Client: The target is glucose 1-dehydrogenase 2.

Target sequence: MEGISRERLQRVFSVNVVGPFLCCREAIRRMGVGGSIVNVSSVASRTGSPNEYVDYAASKGAIDSLTIGLAKEVAGRGIRVKAVRPGIIDTEIHADGGEPGRAQRIGPKLPLGRCGTAEEVAEAIVWLLSDRASFTSGQFIDVAGGI

Starting minibinder sequence: RRRRSRAARRRVVDFDDDDDGDLVEIEVDPDEVEDDEELIEEVFDAILADADPDAGNVEPFRFRFEGRQILILVTRPPDPDGPDFAFDFQ

Structure prediction before any mutation:
Amino acid sequence: MEGISRERLQRVFSVNVVGPFLCCREAIRRMGVGGSIVNVSSVASRTGSPNEYVDYAASKGAIDSLTIGLAKEVAGRGIRVKAVRPGIIDTEIHADGGEPGRAQRIGPKLPLGRCGTAEEVAEAIVWLLSDRASFTSGQFIDVAGGI
Amino acid sequence: RRRRSRAARRRVVDFDDDDDGDLVEIEVDPDEVEDDEELIEEVFDAILADADPDAGNVEPFRFRFEGRQILILVTRPPDPDGPDFAFDFQ
């Protein structure tokens, strides 16, 4: 926390909070009756990511609140708003914000003995978007392998 | 993510160089927009104009927002319910 610059904090919130707000607003302007929105949050929104990414965690907490509030606001239009909260996922976007090899180092320590995959997160997103999740709104699916 | 032949499923972060051409990149000239709000409007216009009705259940689109790659997934229902969206900000 002490090492987080004002500039980093502003950038994290601009991208991770303002961006999703603008996208959600634009989406609901173009949706009629029905439809759904899924935001990608993180388990960090509830764990807080101490000593690593407290600013990121705070930004995802804002996405959780946005998801809940918007879901209630547009429910009368039949629009569902939900989020996934991925845990430690082995992704191919690495060098910009992550440690290469982090998944190989951390995965064995996780409850399922490995990191999740992008496909495993995508399956939850697709389900939440579909009519099979027709009674799910303002709610979250943690895709985090037990953490 | 989802592909037309279902040969591979890739999330979000597929690089154009390393993966097939299913992911659509949307570029907006920064000189053509005043602010982030107008940028987002242009991105949505492009997505809804360019979405492939044959792409299956979900079609991924990518654009840059403040130096980061953002993914929007869209579904196109056949009825008047309108499109569904997922937003993945990193």

Consultant: Every structure and binding effect we discuss is a computed prediction, not a measurement.

Client: In the first round, is E41L a gain-of-affinity substitution?

Consultant: No, predicted affinity falls sharply. Glu41, in the binder's first helix, lies against target Glu26 despite their like charges and has a backbone hydrogen bond to target Arg30. Leucine would remove the repulsion, yet the variant has no reliable placement on the target, so the contacts cannot explain the loss.

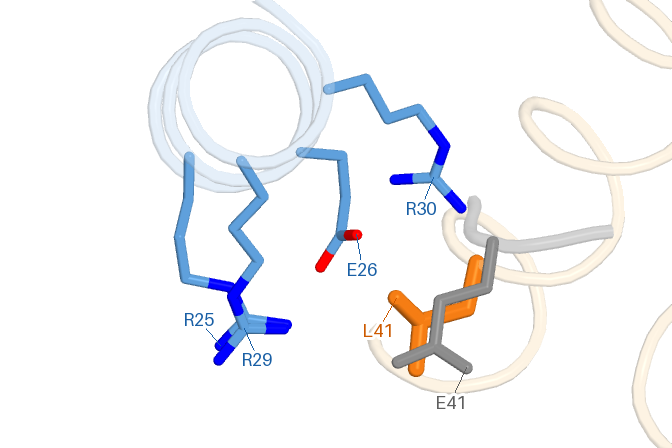
E41L near target Arg25, Glu26, Arg29 and Arg30, with the old side chain gray, the new one orange and target residues blue. Only one of the repeated predictions is pictured each time, with dashes for its possible hydrogen bonds; the text follows the consensus of the predictions, so the two can differ.

Client: Would you keep the P77H variant or drop it?

Consultant: Keep it; predicted binding improves, and it becomes the parent sequence. Neither proline nor histidine at this loop position makes lasting contact with the target. Binder Pro83 newly meets target Met31, so the benefit may come indirectly, through a change in loop shape.

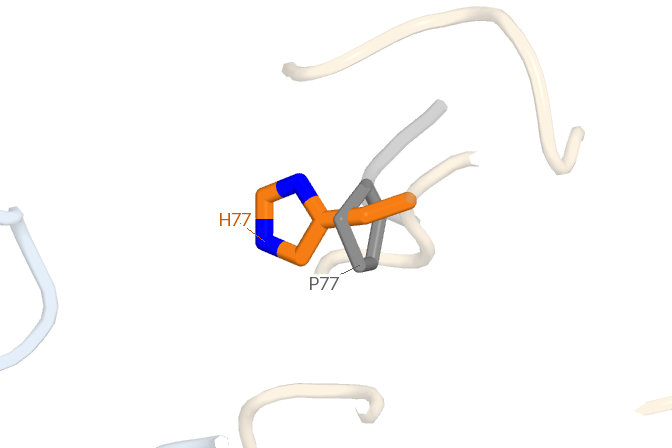
P77H, with no target residue close enough to be drawn.

Client: Would E37D make the binder better?

Consultant: Probably not; predicted binding looks about the same, so the parent sequence stays. Both acids at this helix position form a salt bridge with target Arg25, which suggests that the shorter one reaches well enough.

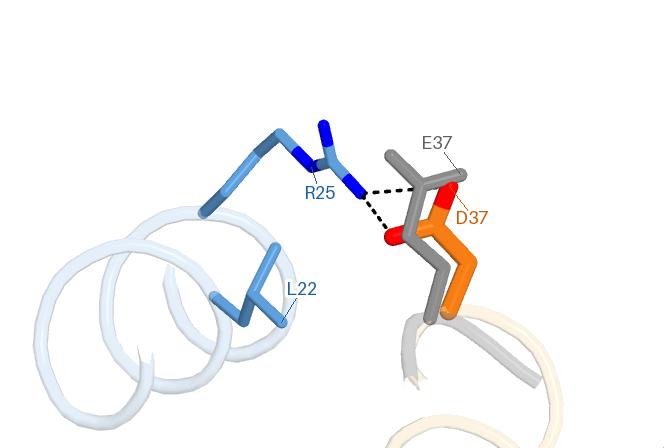
E37D beside target Leu22 and Arg25.

Client: True or false: the variant with D84H and F89L binds less tightly than the parent sequence.

Consultant: True, it is predicted to bind less tightly. In the binder's third strand, Asp84 hydrogen-bonds to the backbone of target Ser36, whereas histidine just rests against target Gly35. Binder Phe89, in the terminal loop, covers target Val15, Gly19, Pro20 and Cys23 and has a backbone hydrogen bond to target Lys60. Leucine holds none of these, although binder Ile70 picks up target Cys23. Either substitution could be responsible.

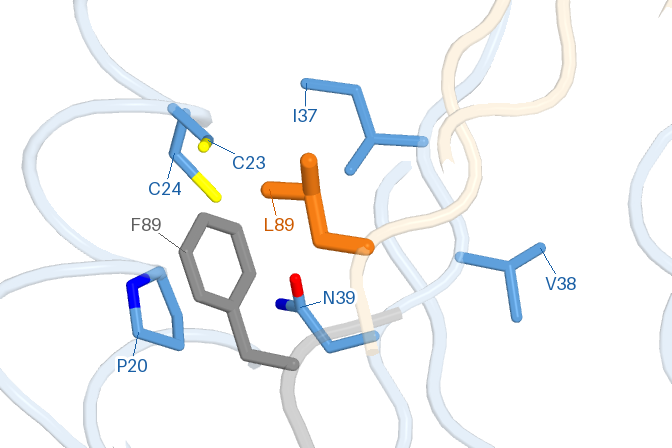
F89L, with the old binder laid onto the new pose, near target Pro20, Cys23, Cys24 and Ile37.

Client: Consider E41N. Does it raise, lower or preserve binding?

Consultant: It lowers predicted binding. Asparagine keeps the backbone hydrogen bond to target Arg30, adds further hydrogen bonding there and avoids the like charge of target Glu26. It also stops packing against Glu26, and that contact may be worth more than the apparent gains.

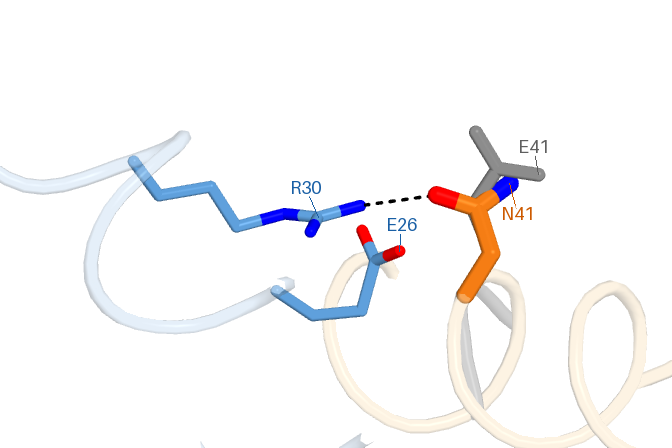
E41N beside target Glu26 and Arg30.

Client: Would F85L be considered an affinity-maturing change?

Consultant: No, it erodes predicted affinity. Phe85, in the binder's third strand, pairs its backbone with target Ser36 and Val38 while its ring sits against target Ala27 and Met31. Leucine retains the pairing and Ala27 but loses Met31, probably because it is smaller. A new contact between binder Asp84 and target Leu129 does not make up for it.

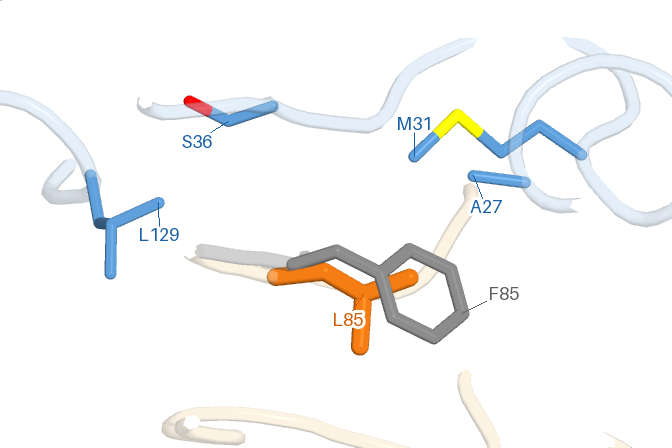
F85L with target Ala27, Met31, Ser36 and Leu129.

Client: Is F44Y a gain-of-affinity substitution?

Consultant: No, it greatly reduces predicted affinity. Phe44 extends from the binder's first helix onto target Cys23, Glu26, Ala27 and Arg30. With tyrosine, no convincing complex emerges. The likely difficulty is fitting a polar hydroxyl into a snug site where it may lack a hydrogen-bond partner.

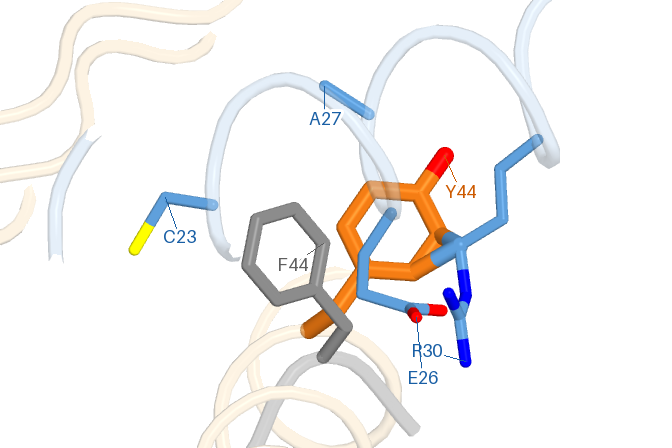
F44Y among target Cys23, Glu26, Ala27 and Arg30.

Client: Would you keep or drop F89I?

Consultant: Drop it; modelled binding suffers. Of the target patch under binder Phe89, isoleucine touches only Pro20, and the hydrogen bond to target Lys60 disappears. The binder shifts, bringing its Ile70 onto target Gly19 and Cys23. A short, branched side chain seems a poor replacement for a broad ring here.

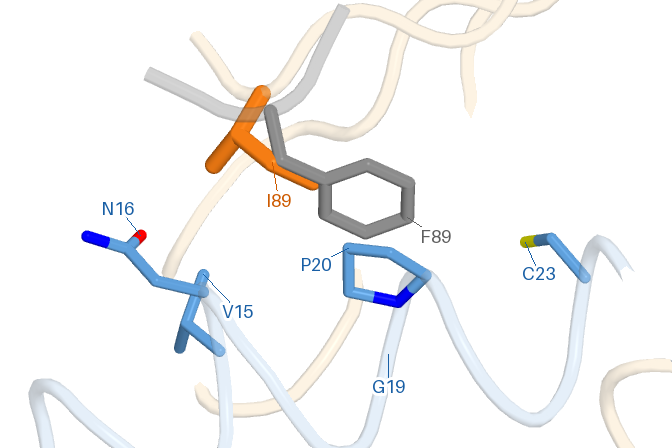
F89I with target Val15, Gly19, Pro20 and Cys23.

Client: Would I40L make the binder better?

Consultant: Probably not; the prediction looks worse. Ile40, in the binder's first helix, contacts target Leu22, Cys23 and Glu26. Leucine loses Glu26, and neighboring binder Glu41 stops packing against it too. Since isoleucine and leucine are the same size, shape appears to matter.

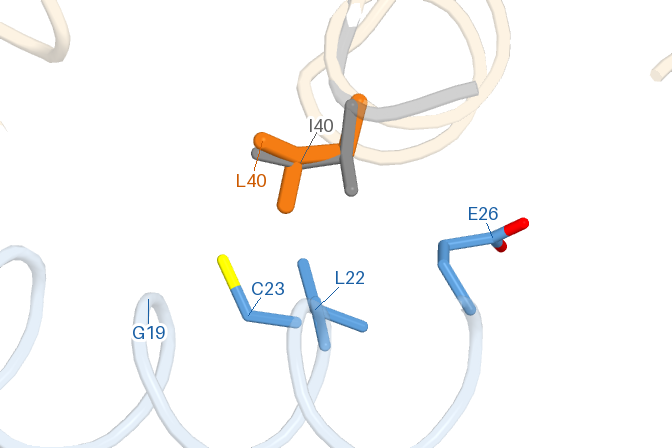
I40L with target Gly19, Leu22, Cys23 and Glu26.

Client: True or false: F89M binds less tightly than the parent sequence.

Consultant: True, and by a wide predicted margin. Methionine reaches target Val15 and Pro20 but gives up Gly19, Cys23 and the bond to Lys60. The binder also moves, and its Pro83 leaves target Met31. Glycine has no side chain, so the target helix around Gly19 may offer a flat surface that suits a ring better than a flexible chain.

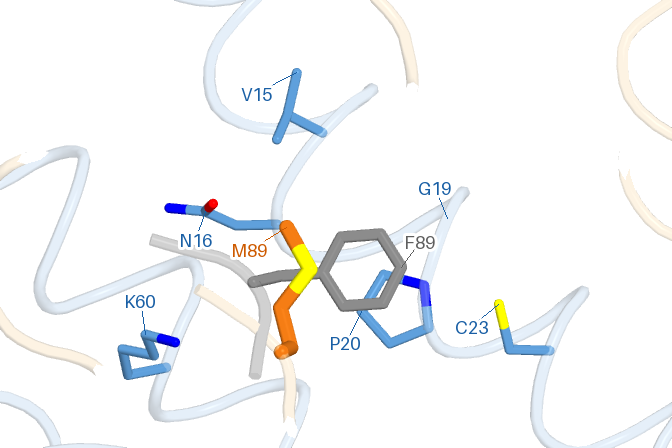
F89M near target Val15, Gly19, Pro20, Cys23 and Lys60.

Client: Consider R68E with I70T. Do they raise, lower or preserve binding?

Consultant: They roughly preserve predicted binding, so the parent sequence stays. Both sit in the binder's second strand. Glu68 keeps arginine's contact with target Val15 and adds a salt bridge to target Arg11. Ile70 only grazes Val15, and threonine has no persistent contact. As the binder shifts, its Phe65 reaches target Leu22 and its Gln90 gains a backbone hydrogen bond to target Asn16. The substitutions might offset each other, but this round cannot separate them.

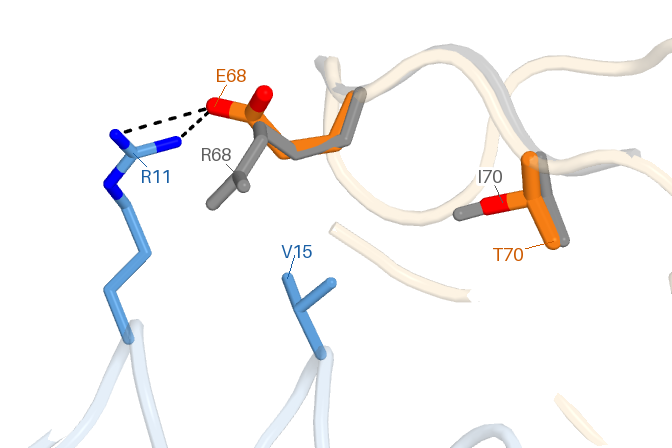
R68E and I70T with target Arg11 and Val15.

Client: Would F87Y count as affinity-maturing?

Consultant: No, it severely erodes computed affinity. Phe87, in the binder's third strand, nestles among target Cys23, Cys24, Ala27 and Ile37, with its backbone paired to target Val38 and Val40. The tyrosine variant cannot be placed with confidence, presumably because this nonpolar pocket accommodates a hydroxyl poorly.

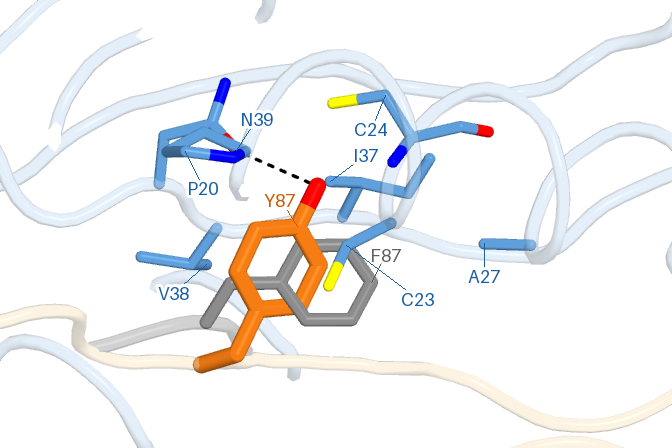
F87Y among target Cys23, Cys24, Ala27, Ile37 and Val38.

Client: Do D36W and F85E together give a gain in affinity?

Consultant: No, predicted affinity drops steeply, and the binding mode becomes uncertain. Asp36, in the binder's first helix, only brushes target Leu22, while binder Phe85 lies against target Ala27 and Met31. Putting a charge on that nonpolar surface is a plausible cause, though the bulky tryptophan may contribute.

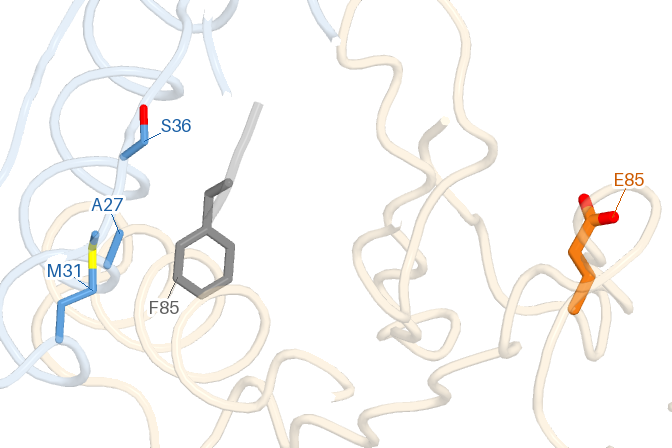
F85E, with the variant laid onto the earlier design's pose, near target Ala27, Met31 and Ser36.

Client: Would you keep the F89W variant or drop it?

Consultant: Drop it; predicted binding suffers badly. Tryptophan still covers target Gly19, Pro20 and Cys23 but loses Val15 and the bond to Lys60, and binder Ala86 comes away from target Val38. Being aromatic is apparently not enough, and the larger ring may disturb the adjoining strand.

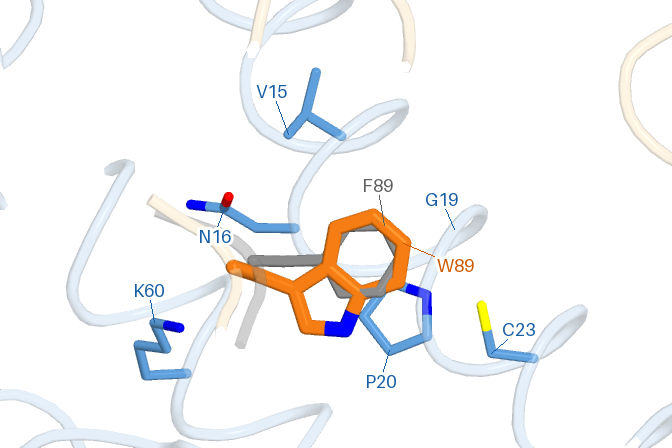
F89W near target Val15, Gly19, Pro20, Cys23 and Lys60.

Client: Would D84N make the binder better?

Consultant: Probably, yes. Predicted binding improves, and D84N joins P77H in the parent sequence. Asparagine keeps aspartate's hydrogen bond to the backbone of target Ser36, bonds additionally to that serine and touches target Gly35. An amide can donate as well as accept hydrogen bonds, which may explain the better fit.

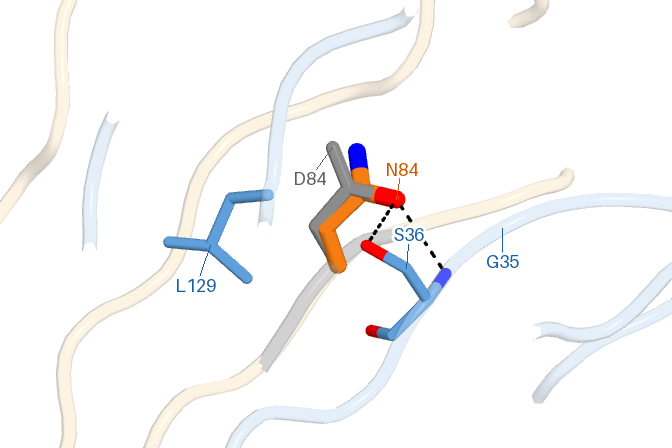
D84N with target Gly35, Ser36 and Leu129.

Client: True or false: N84L binds less tightly than this parent sequence.

Consultant: True, it is expected to bind much less tightly. Leucine contacts target Gly35, Ser36 and Leu129, and binder Asp81 gains a backbone hydrogen bond with Gly35. However, asparagine's hydrogen bonds to Ser36 are gone, suggesting that polar bonding matters more here than extra packing.

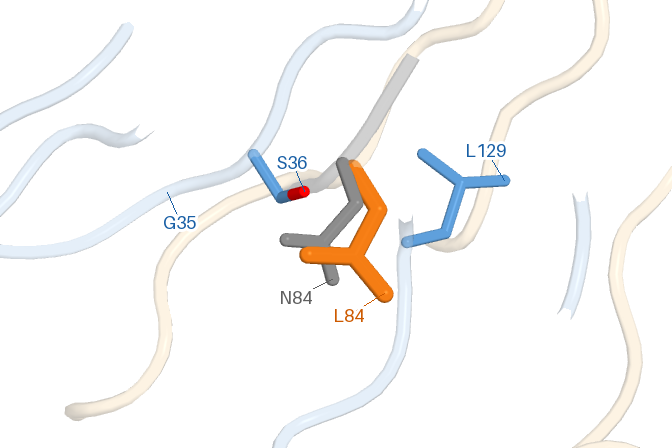
N84L with target Gly35, Ser36 and Leu129.

Client: Consider F65I with F89M. Is binding raised, lowered or preserved?

Consultant: Greatly lowered, in the prediction. Phe65, in the binder's first strand, shares target Val15 and Gly19 with binder Phe89. Without those rings, no dependable bound arrangement appears. F89M alone is already very damaging in the earlier parent sequence, so the cost of F65I is unknown.

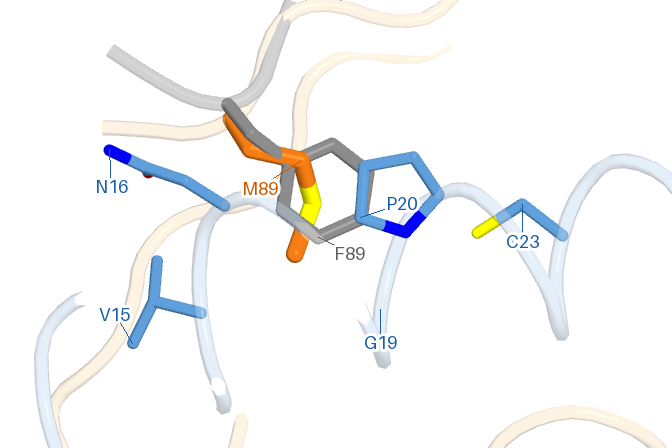
F89M near target Val15, Gly19, Pro20 and Cys23.

Client: With Asn84 in the binder, would F85L mature affinity?

Consultant: No, predicted affinity erodes heavily. Leucine again keeps the strand pairing and target Ala27 but misses target Met31. In addition, binder Asn84 trades some hydrogen bonding to target Ser36 for simple packing, and binder Phe87 loses target Ala27. The Phe85 ring may help seat its neighbors along the strand.

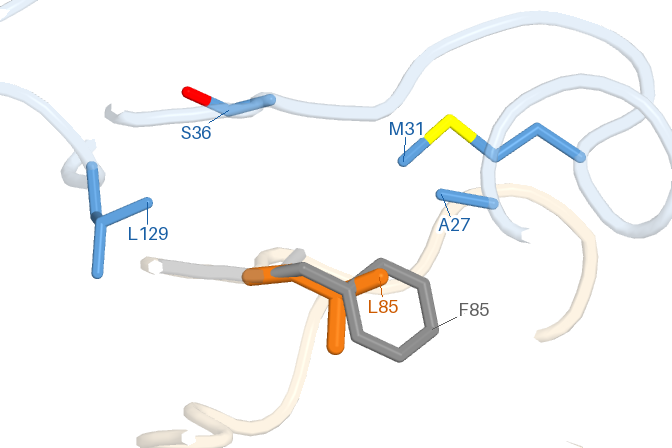
F85L with target Ala27, Met31, Ser36 and Leu129.

Client: Is E37D with R68E a gain-of-affinity combination?

Consultant: Yes, predicted affinity improves, and both enter the parent sequence. Binder Asp37 retains the salt bridge to target Arg25, though it no longer packs against it. Binder Glu68 stays on target Val15 and adds a salt bridge to target Arg11. Elsewhere, binder Gln90 gains a backbone hydrogen bond to target Asn16, while binder Glu66 leaves Val15. Facing Arg11 with an opposite charge is an appealing explanation, but neither substitution appears alone in this background, so the credit belongs to the pair.

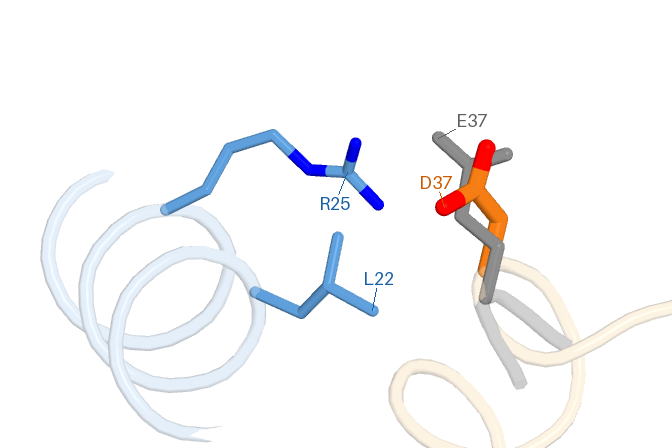
E37D beside target Leu22 and Arg25.

Client: Which design is best overall?

Consultant: The one carrying E37D, R68E, P77H and D84N. It is predicted to bind far better than the starting design, with a confidently modelled interface.

Final sequence: RRRRSRAARRRVVDFDDDDDGDLVEIEVDPDEVEDDDELIEEVFDAILADADPDAGNVEPFRFRFEGEQILILVTRHPDPDGPNFAFDFQ

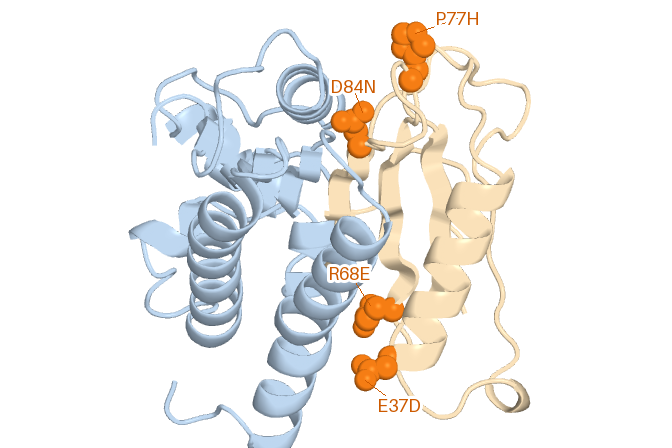
The whole final complex, with the target pale blue, the binder pale orange and side chains that differ from the start as orange spheres.

Client: What does this target want from a binder?

Consultant: The predictions favor a closely fitted nonpolar core against the target helix, alongside a binder strand paired with the backbone of target Ser36, Val38 and Val40. Binder Phe44, Phe85, Phe87 and Phe89 carry that core with Ile40, and each fares better than every replacement tried. Binder Phe65 also contacts the helix, though its importance is not isolated.

Around the core, they favor asparagine at binder position 84 for hydrogen bonding to target Ser36, and acids at binder positions 37 and 68 facing target Arg25 and Arg11. They also favor keeping binder Glu41 despite the nearby like charge, and histidine at binder position 77, away from direct contact.

In the binder, they argue against adding hydroxyls at 44 or 87, shrinking Phe85, changing the branching at 40, and replacing Phe89 with either an aliphatic side chain or a larger ring. Leucine at 41 or 84 is also best avoided, as, probably, is a charge at 85.